# A minibinder against a Ligilactobacillus universal stress protein

The starting design is an 83-residue minibinder that sets a short strand and a helix against a universal stress protein from Ligilactobacillus.

Target: MKKYQVILVGVDGSKNAKEAVNKALELAKYSDAKLVLASVIKPYVSVGFGGPSLEVDSNSDDQMTNEERKHREEMLQKYAKEASQAGVTAETVVVIGSPKEELAKNLAQQYQADLIIVGATGLNRVEQVMIGSTASYVVRASKRDTLVVTSQA

Starting binder: SEEEERERRGREKAREFRELARGIDPNDLSAIGLLMASMVEAAKTAAEFRGLRVAYAEFLRAQGFPAPDPDENEYLIPKRPGQ

Predicted structure:
């Protein structure tokens, strides 16, 4: 197995994301790598009925985003505690943006990741079995190795 | 038996992967990796999933890459040097 130096993991709170974190911990221990646990929040857009809208309540959108950020930060801190107990150096990051663009490009460049780990599907998996749009985009667009973790044995 | 049928379906899935991969540029590791991901997510039994991982590991080794253990629940999509 190739040894990596910086492993970026996309975490969205799904069961599949937890499996991706567990695999990332294994690889980080093997490689003595730094783990970056990243969660990306899509921007909320408040729109009027049936068309383009003026911003209706920016304070409400800010409060929703802040609450979601706190939730994501708490989730990542739980995983960072698990990493610390396993002897793995972990950093957490929560950003607002497009999950696929942030993981494939911006965060990977910022942290100089040489491996990106994603779950095959995210929070909105449907009954039809398909690879999620975030995973598919990261595989196509990233210039780094990608590890896709599935929930199936 | 049902166990023998599951194993036969696993071998069939591995063969399907190899046949579909032949139609893809072997240097396009992203396309091969996405084919693998699509077939894994469509697999219904552990034998099918493992059969796909075995075929993918064989493909990666033939292309000169370290392959993940087919008994693990993941798959690596490496990038060629200089990309």
């Amino acid at each position: 197995m190739k040894k990596y130096q910086v492993i970026l993991v996309g975490v969205d709170g799904s069961k599949n994301a937890k499996e991706a974190v567990n695999k990332a911990l294994e690889l980080a221990k093997y490689s003595d790598a730094k783990l970056v646990l990243a969660s990306v929040i899509k921007p909320y857009v408040s729109v009027g009925f049936g068309g383009p809208s003026l911003e209706v309540d920016s304070n409400s959108d800010d409060q929703m985003t802040n609450e979601e950020r706190k939730h994501r930060e708490e989730m990542l801190q739980k995983y960072a505690k698990e990493a610390s107990q396993a002897g793995v150096t972990a950093e957490t990051v929560v950003v607002i943006g497009s999950p696929k663009e942030e993981l494939a490009k911006n965060l990977a460049q910022q942290y100089q990741a040489d491996l990106i780990i994603v779950g095959a599907t995210g929070l909105n998996r449907v009954e039809q079995v398909m690879i999620g749009s975030t995973a598919s985009y990261v595989v196509r667009a990233s210039k780094r190795d990608t590890l896709v973790v599935t929930s199936q044995a | 038996s049902e166990e023998e049928e599951r194993e036969r379906r696993g071998r069939e899935k591995a063969r399907e992967f190899r046949e579909l991969a032949r139609g893809i540029d072997p240097n396009d590791l992203s396309a091969i990796g996405l084919l693998m991901a699509s077939m894994v997510e469509a697999a219904k039994t552990a034998a099918e999933f493992r059969g796909l991982r075995v075929a993918y590991a064989e493909f990666l080794r033939a292309q000169g890459f370290p392959a993940p253990d087919p008994d693990e629940n993941e798959y690596l999509i490496p990038k060629r040097p200089g990309q």

The binder's strand pairs with the target's, Tyr75 and Ile77 forming backbone hydrogen bonds with target Val148 and Thr146. Alongside, the helix carrying Ser30, Leu34 and Glu41 covers a surface running from target Val139 to Val129.

Structures and effects alike come from computed predictions, not measurements. Each candidate is compared with its parent, the best design so far.

## 1. Positions 41 and 74

Proline in place of binder Glu41 and aspartate in place of Glu74 leave predicted binding essentially unchanged. Asp74 keeps the salt bridge to target Lys23 but exchanges contact with Leu147 for a hydrogen bond to Thr150. Position 41 shifts from target Val129 and Met130 to Ile131. Gains and losses may cancel, and the parent stays.

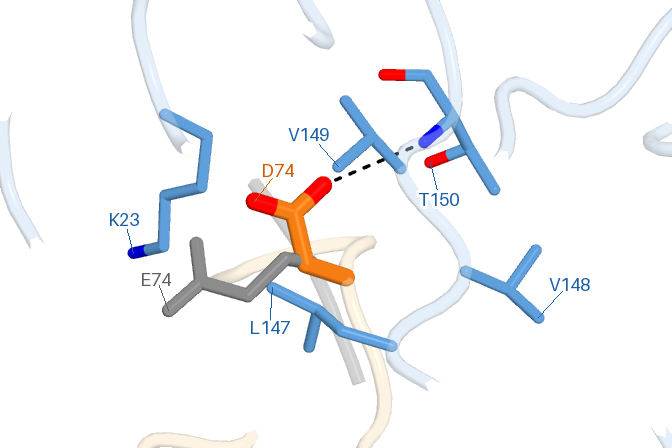
Aspartate (orange) in place of Glu74 (gray), with target residues including Lys23, Val149 and Thr150 in blue. Dashes in these pictures mark polar contacts in a single prediction; the text counts only contacts that most of the models share.

## 2. Positions 74 and 79

Valine in place of Glu74 and arginine in place of Lys79 are predicted to improve binding greatly. Val74 gives up the salt bridge but still rests on target Leu147 and Val149; a branched, nonpolar residue plausibly suits both the strand and these neighbors. Arg79 retains lysine's hydrogen bonds to the backbone of target Val139 and Ser142. Neither replacement can be credited alone, and both pass into the new parent.

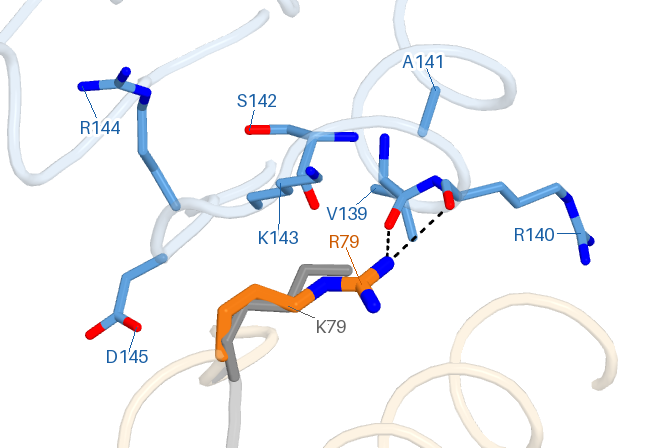
Arginine in place of Lys79, with target Val139 through Asp145.

## 3. Positions 41 and 83

With aspartate in place of Glu41 and tyrosine in place of Gln83, predicted binding is reduced. In this parent, Glu41 touches target Ile131, hydrogen-bonds to Ser136 and forms a salt bridge with Arg140. The shorter aspartate keeps only the polar links, so losing Ile131 may matter. Position 83 makes no lasting contact either way.

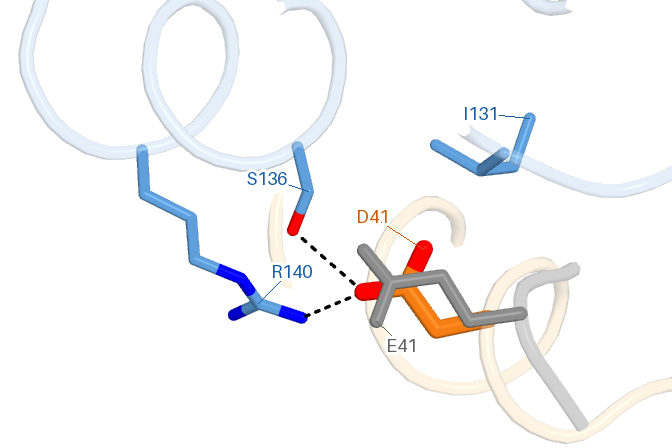
Aspartate in place of Glu41, with target Ile131, Ser136 and Arg140.

## 4. Positions 68 and 74

Tryptophan in place of Pro68, with phenylalanine in place of Val74, is predicted to be harmful. Phe74 adds contacts with target Met1 and Lys23, but position 68 leaves Met1, and binder Pro66 leaves target Lys2. Either large ring might displace the binder's loop.

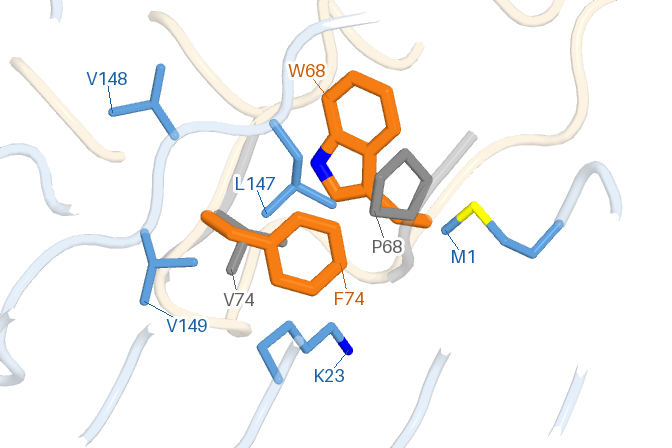
Phenylalanine in place of Val74 and tryptophan in place of Pro68, with target Met1, Lys23, Leu147 and Val149.

## 5. Position 72

Tryptophan in place of Glu72 has a strongly negative predicted effect. The ring lies against target Lys23 and Leu27, but the salt bridge to Lys23 is gone. That charge pair appears more valuable than the added packing, even though glutamate sits near the like charge of target Glu26.

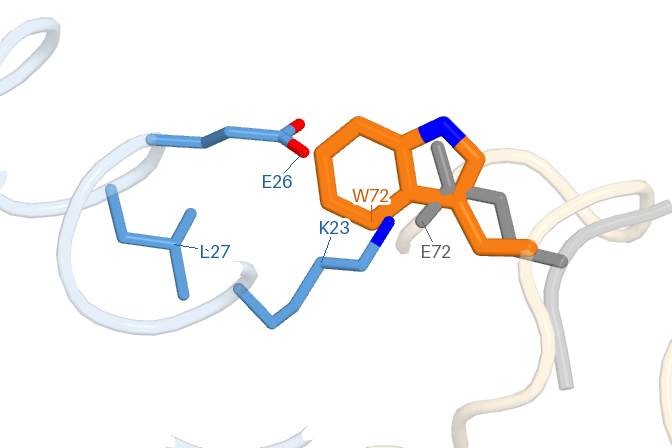
Tryptophan in place of Glu72, with target Lys23, Glu26 and Leu27.

## 6. Position 68

Methionine in place of Pro68 is predicted to impair binding. It still meets target Met1 and also reaches Leu147, so the contacts do not explain the decline.

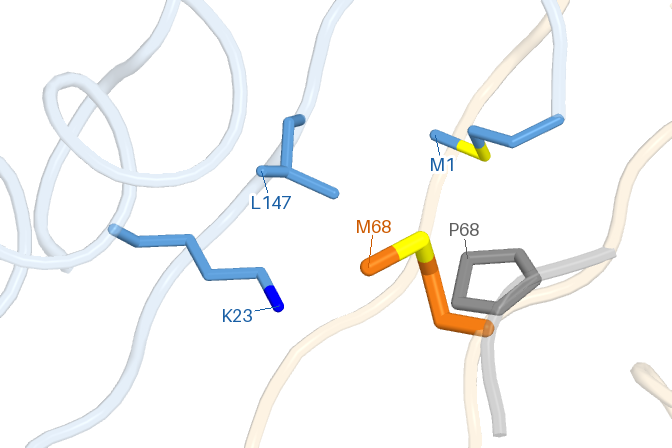
Methionine in place of Pro68, with target Met1, Lys23 and Leu147.

## 7. Positions 74 and 78

The candidate with methionine in place of Val74 and glutamate in place of Pro78 is much less likely to bind, by the model. Met74 additionally reaches target Lys23, and Glu78 presses against target Asp145, which proline only grazes. Binder Pro66 and Pro68 lose their hold on the target's N-terminus. That loss, or repulsion between the acids, could contribute.

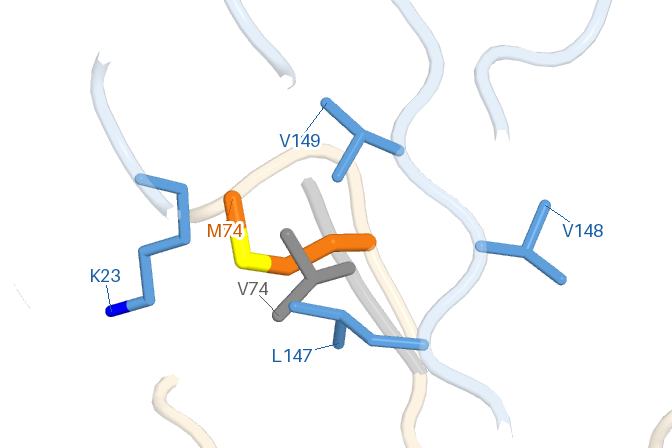
Methionine in place of Val74, with target Lys23, Leu147 and Val149.

## 8. Positions 38 and 79

Glutamate in place of Ser38 and histidine in place of Arg79 reduce predicted binding. Position 38 loses its hydrogen bond to target Arg140. His79 stays against target Lys143 and Arg144 but seems too short to bond to the backbone of Val139 and Ser142. The binder's loop again releases the target's N-terminus, leaving several possible causes.

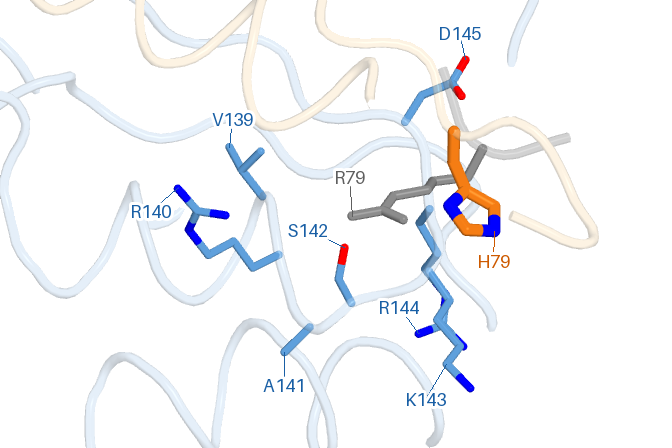
Histidine in place of Arg79, with target Val139 through Asp145.

## 9. Positions 67 and 75

Leucine in place of Ala67, together with tryptophan in place of Tyr75, is predicted to be very harmful. Trp75 preserves the pairing with target Val148 and adds contact with Ile131, while position 67 loses only a faint touch on target Met1. These changes do not account for so large a drop.

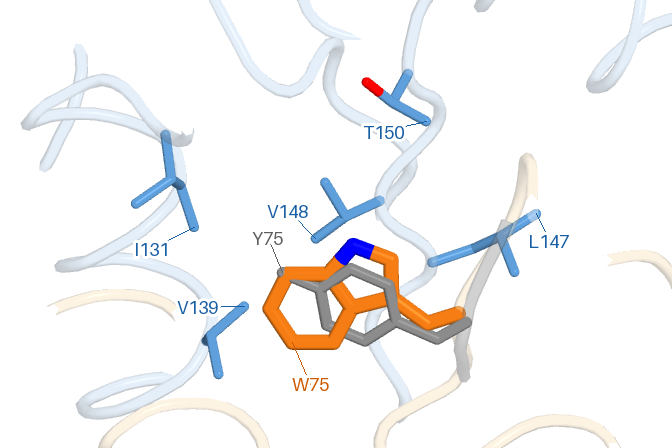
Tryptophan in place of Tyr75, with target Ile131, Val148 and Thr150.

## 10. Positions 65 and 75

With arginine in place of Phe65 and phenylalanine in place of Tyr75, predicted binding falls sharply. Phe75 also keeps the pairing and reaches target Ile131. Position 65 no longer skims target Lys2 and Asp145, and binder Pro68 leaves target Met1. Both substitutes for Tyr75 lack its hydroxyl, which may matter, but neither is tested alone.

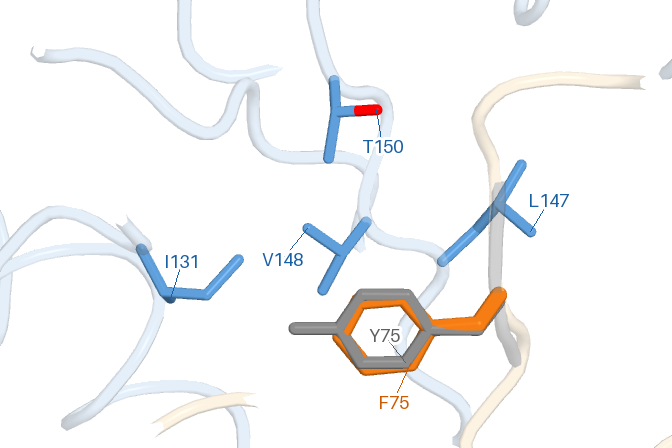
Phenylalanine in place of Tyr75, with target Ile131, Val148 and Thr150.

## 11. Position 44

Glycine in place of Lys44 is predicted to be harmless. Lysine merely brushes target Gln128, and glycine has similarly marginal contact with Glu127 through Val129. The side chain apparently contributes little, and the parent is retained.

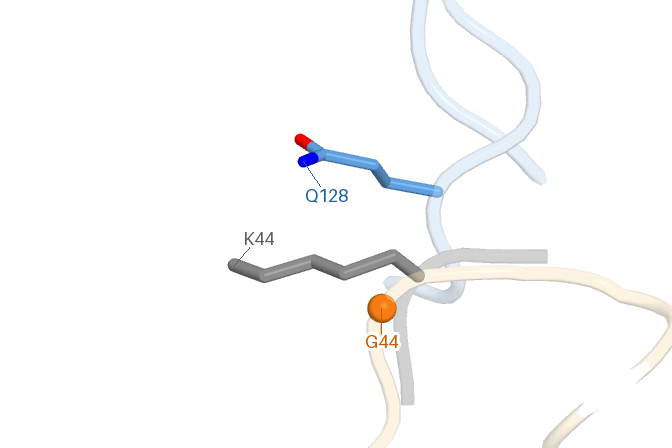
Glycine in place of Lys44, with target Gln128.

## 12. Position 37

Isoleucine in place of Ala37 is predicted to be helpful. Alanine scarcely reaches target Val139 and Arg140, whereas isoleucine settles against Ile131 and Val139, probably filling a nonpolar gap beneath the helix. Binder Glu41 also gains a hydrogen bond to the backbone of target Ile131, and the binder's Tyr75 ring shifts from target Val148 to Thr150. This candidate becomes the parent.

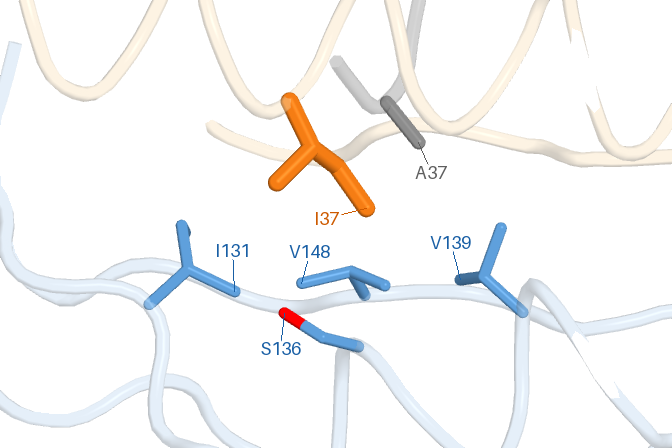
Isoleucine in place of Ala37, with target Ile131, Ser136, Val139 and Val148.

## 13. Positions 41 and 49

Methionine in place of Glu41 and glutamine in place of Phe49 have a positive predicted effect. Met41 forfeits the hydrogen bond to target Ile131 but spreads across Ala120, Val129, Met130 and Ile131. Gln49 leaves target Val129 and stays on Ala153. A flexible, uncharged chain at 41 likely suits this hydrophobic patch, although the replacements' effects cannot be separated. Both are carried forward.

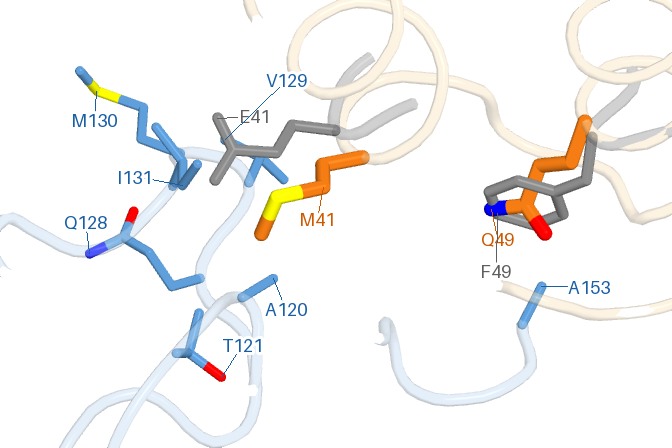
Methionine in place of Glu41 and glutamine in place of Phe49, the old binder overlaid on the new pose, with target Ala120, Val129, Met130, Ile131 and Ala153.

## 14. Positions 46 and 73

Serine in place of Ala46 and lysine in place of Asn73 leave predicted binding about the same. Position 46 remains at the fringe of target Ala153. Lys73 adds a hydrogen bond to target Gln152 and keeps the main-chain link to Thr150, which presumably depends little on the side chain. Neither replacement is kept.

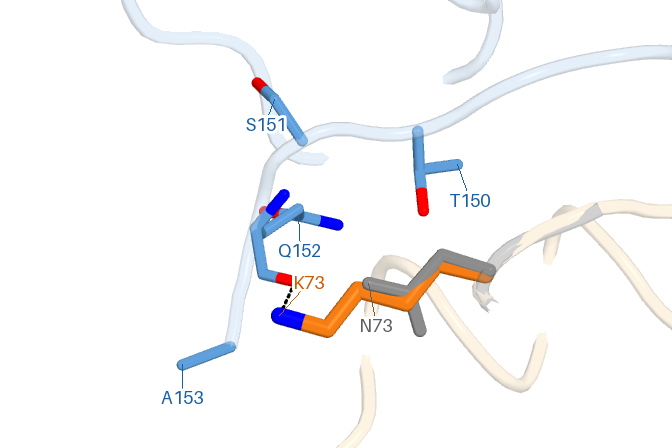
Lysine in place of Asn73, with target Thr150 through Ala153.

## 15. Position 68

Glutamine in place of Pro68 has a neutral predicted effect. Contact with target Met1 disappears here, as does that between binder Pro66 and target Lys2. These contacts seem dispensable in this parent, which cautions against blaming earlier declines on their loss alone. Proline stays.

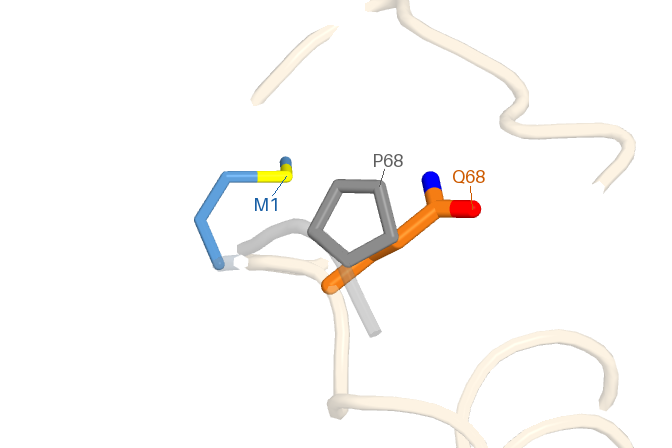
Glutamine in place of Pro68, with target Met1.

## 16. Position 77

With valine in place of Ile77, the candidate is about as likely to bind as its parent, by the model. Valine preserves both the contact with target Val139 and the backbone pairing with Thr146, suggesting that isoleucine's extra carbon adds little. The parent stands.

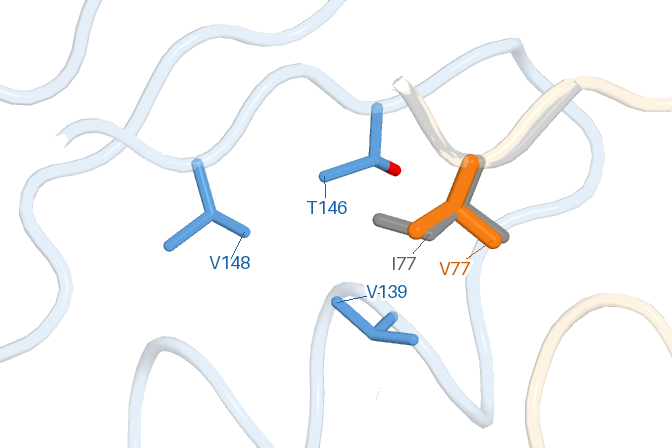
Valine in place of Ile77, with target Val139, Thr146 and Val148.

## The resulting design and the target's preferences

Candidate 13 is the best overall, with predicted binding greatly improved over the start. It carries the replacements Ile37, Met41, Gln49, Val74 and Arg79, and its interface is modelled with confidence.

Final binder: SEEEERERRGREKAREFRELARGIDPNDLSAIGLLMISMVMAAKTAAEQRGLRVAYAEFLRAQGFPAPDPDENVYLIPRRPGQ

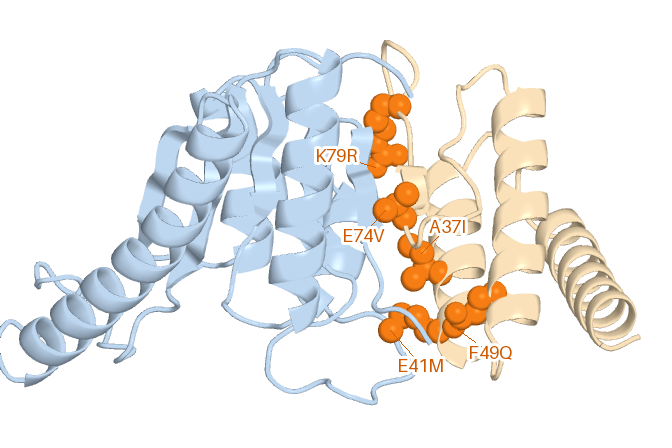
The whole final complex, with the target pale blue, the binder pale orange and side chains that differ from the start as orange spheres.

The predictions favor a binder strand paired with target Thr146 and Val148, carrying compact valine at 74, tyrosine at 75 and isoleucine or valine at 77. On its flanks, they favor an acid at 72 facing target Lys23 and a long hydrogen-bond donor at 79 reaching the backbone of target Val139 and Ser142. On the helix, they favor substantial nonpolar side chains at 37 and 41, covering the patch around target Ile131. The preferences at 41, 74, 75 and 79 rest on paired replacements and are less certain.

Binder positions 44, 46 and 73 tolerate the changes tried. The predictions argue against trading the salt bridge at 72 for bulk, against methionine at 68 and, more tentatively, against large side chains at 74 or an acid at 78 beside target Asp145.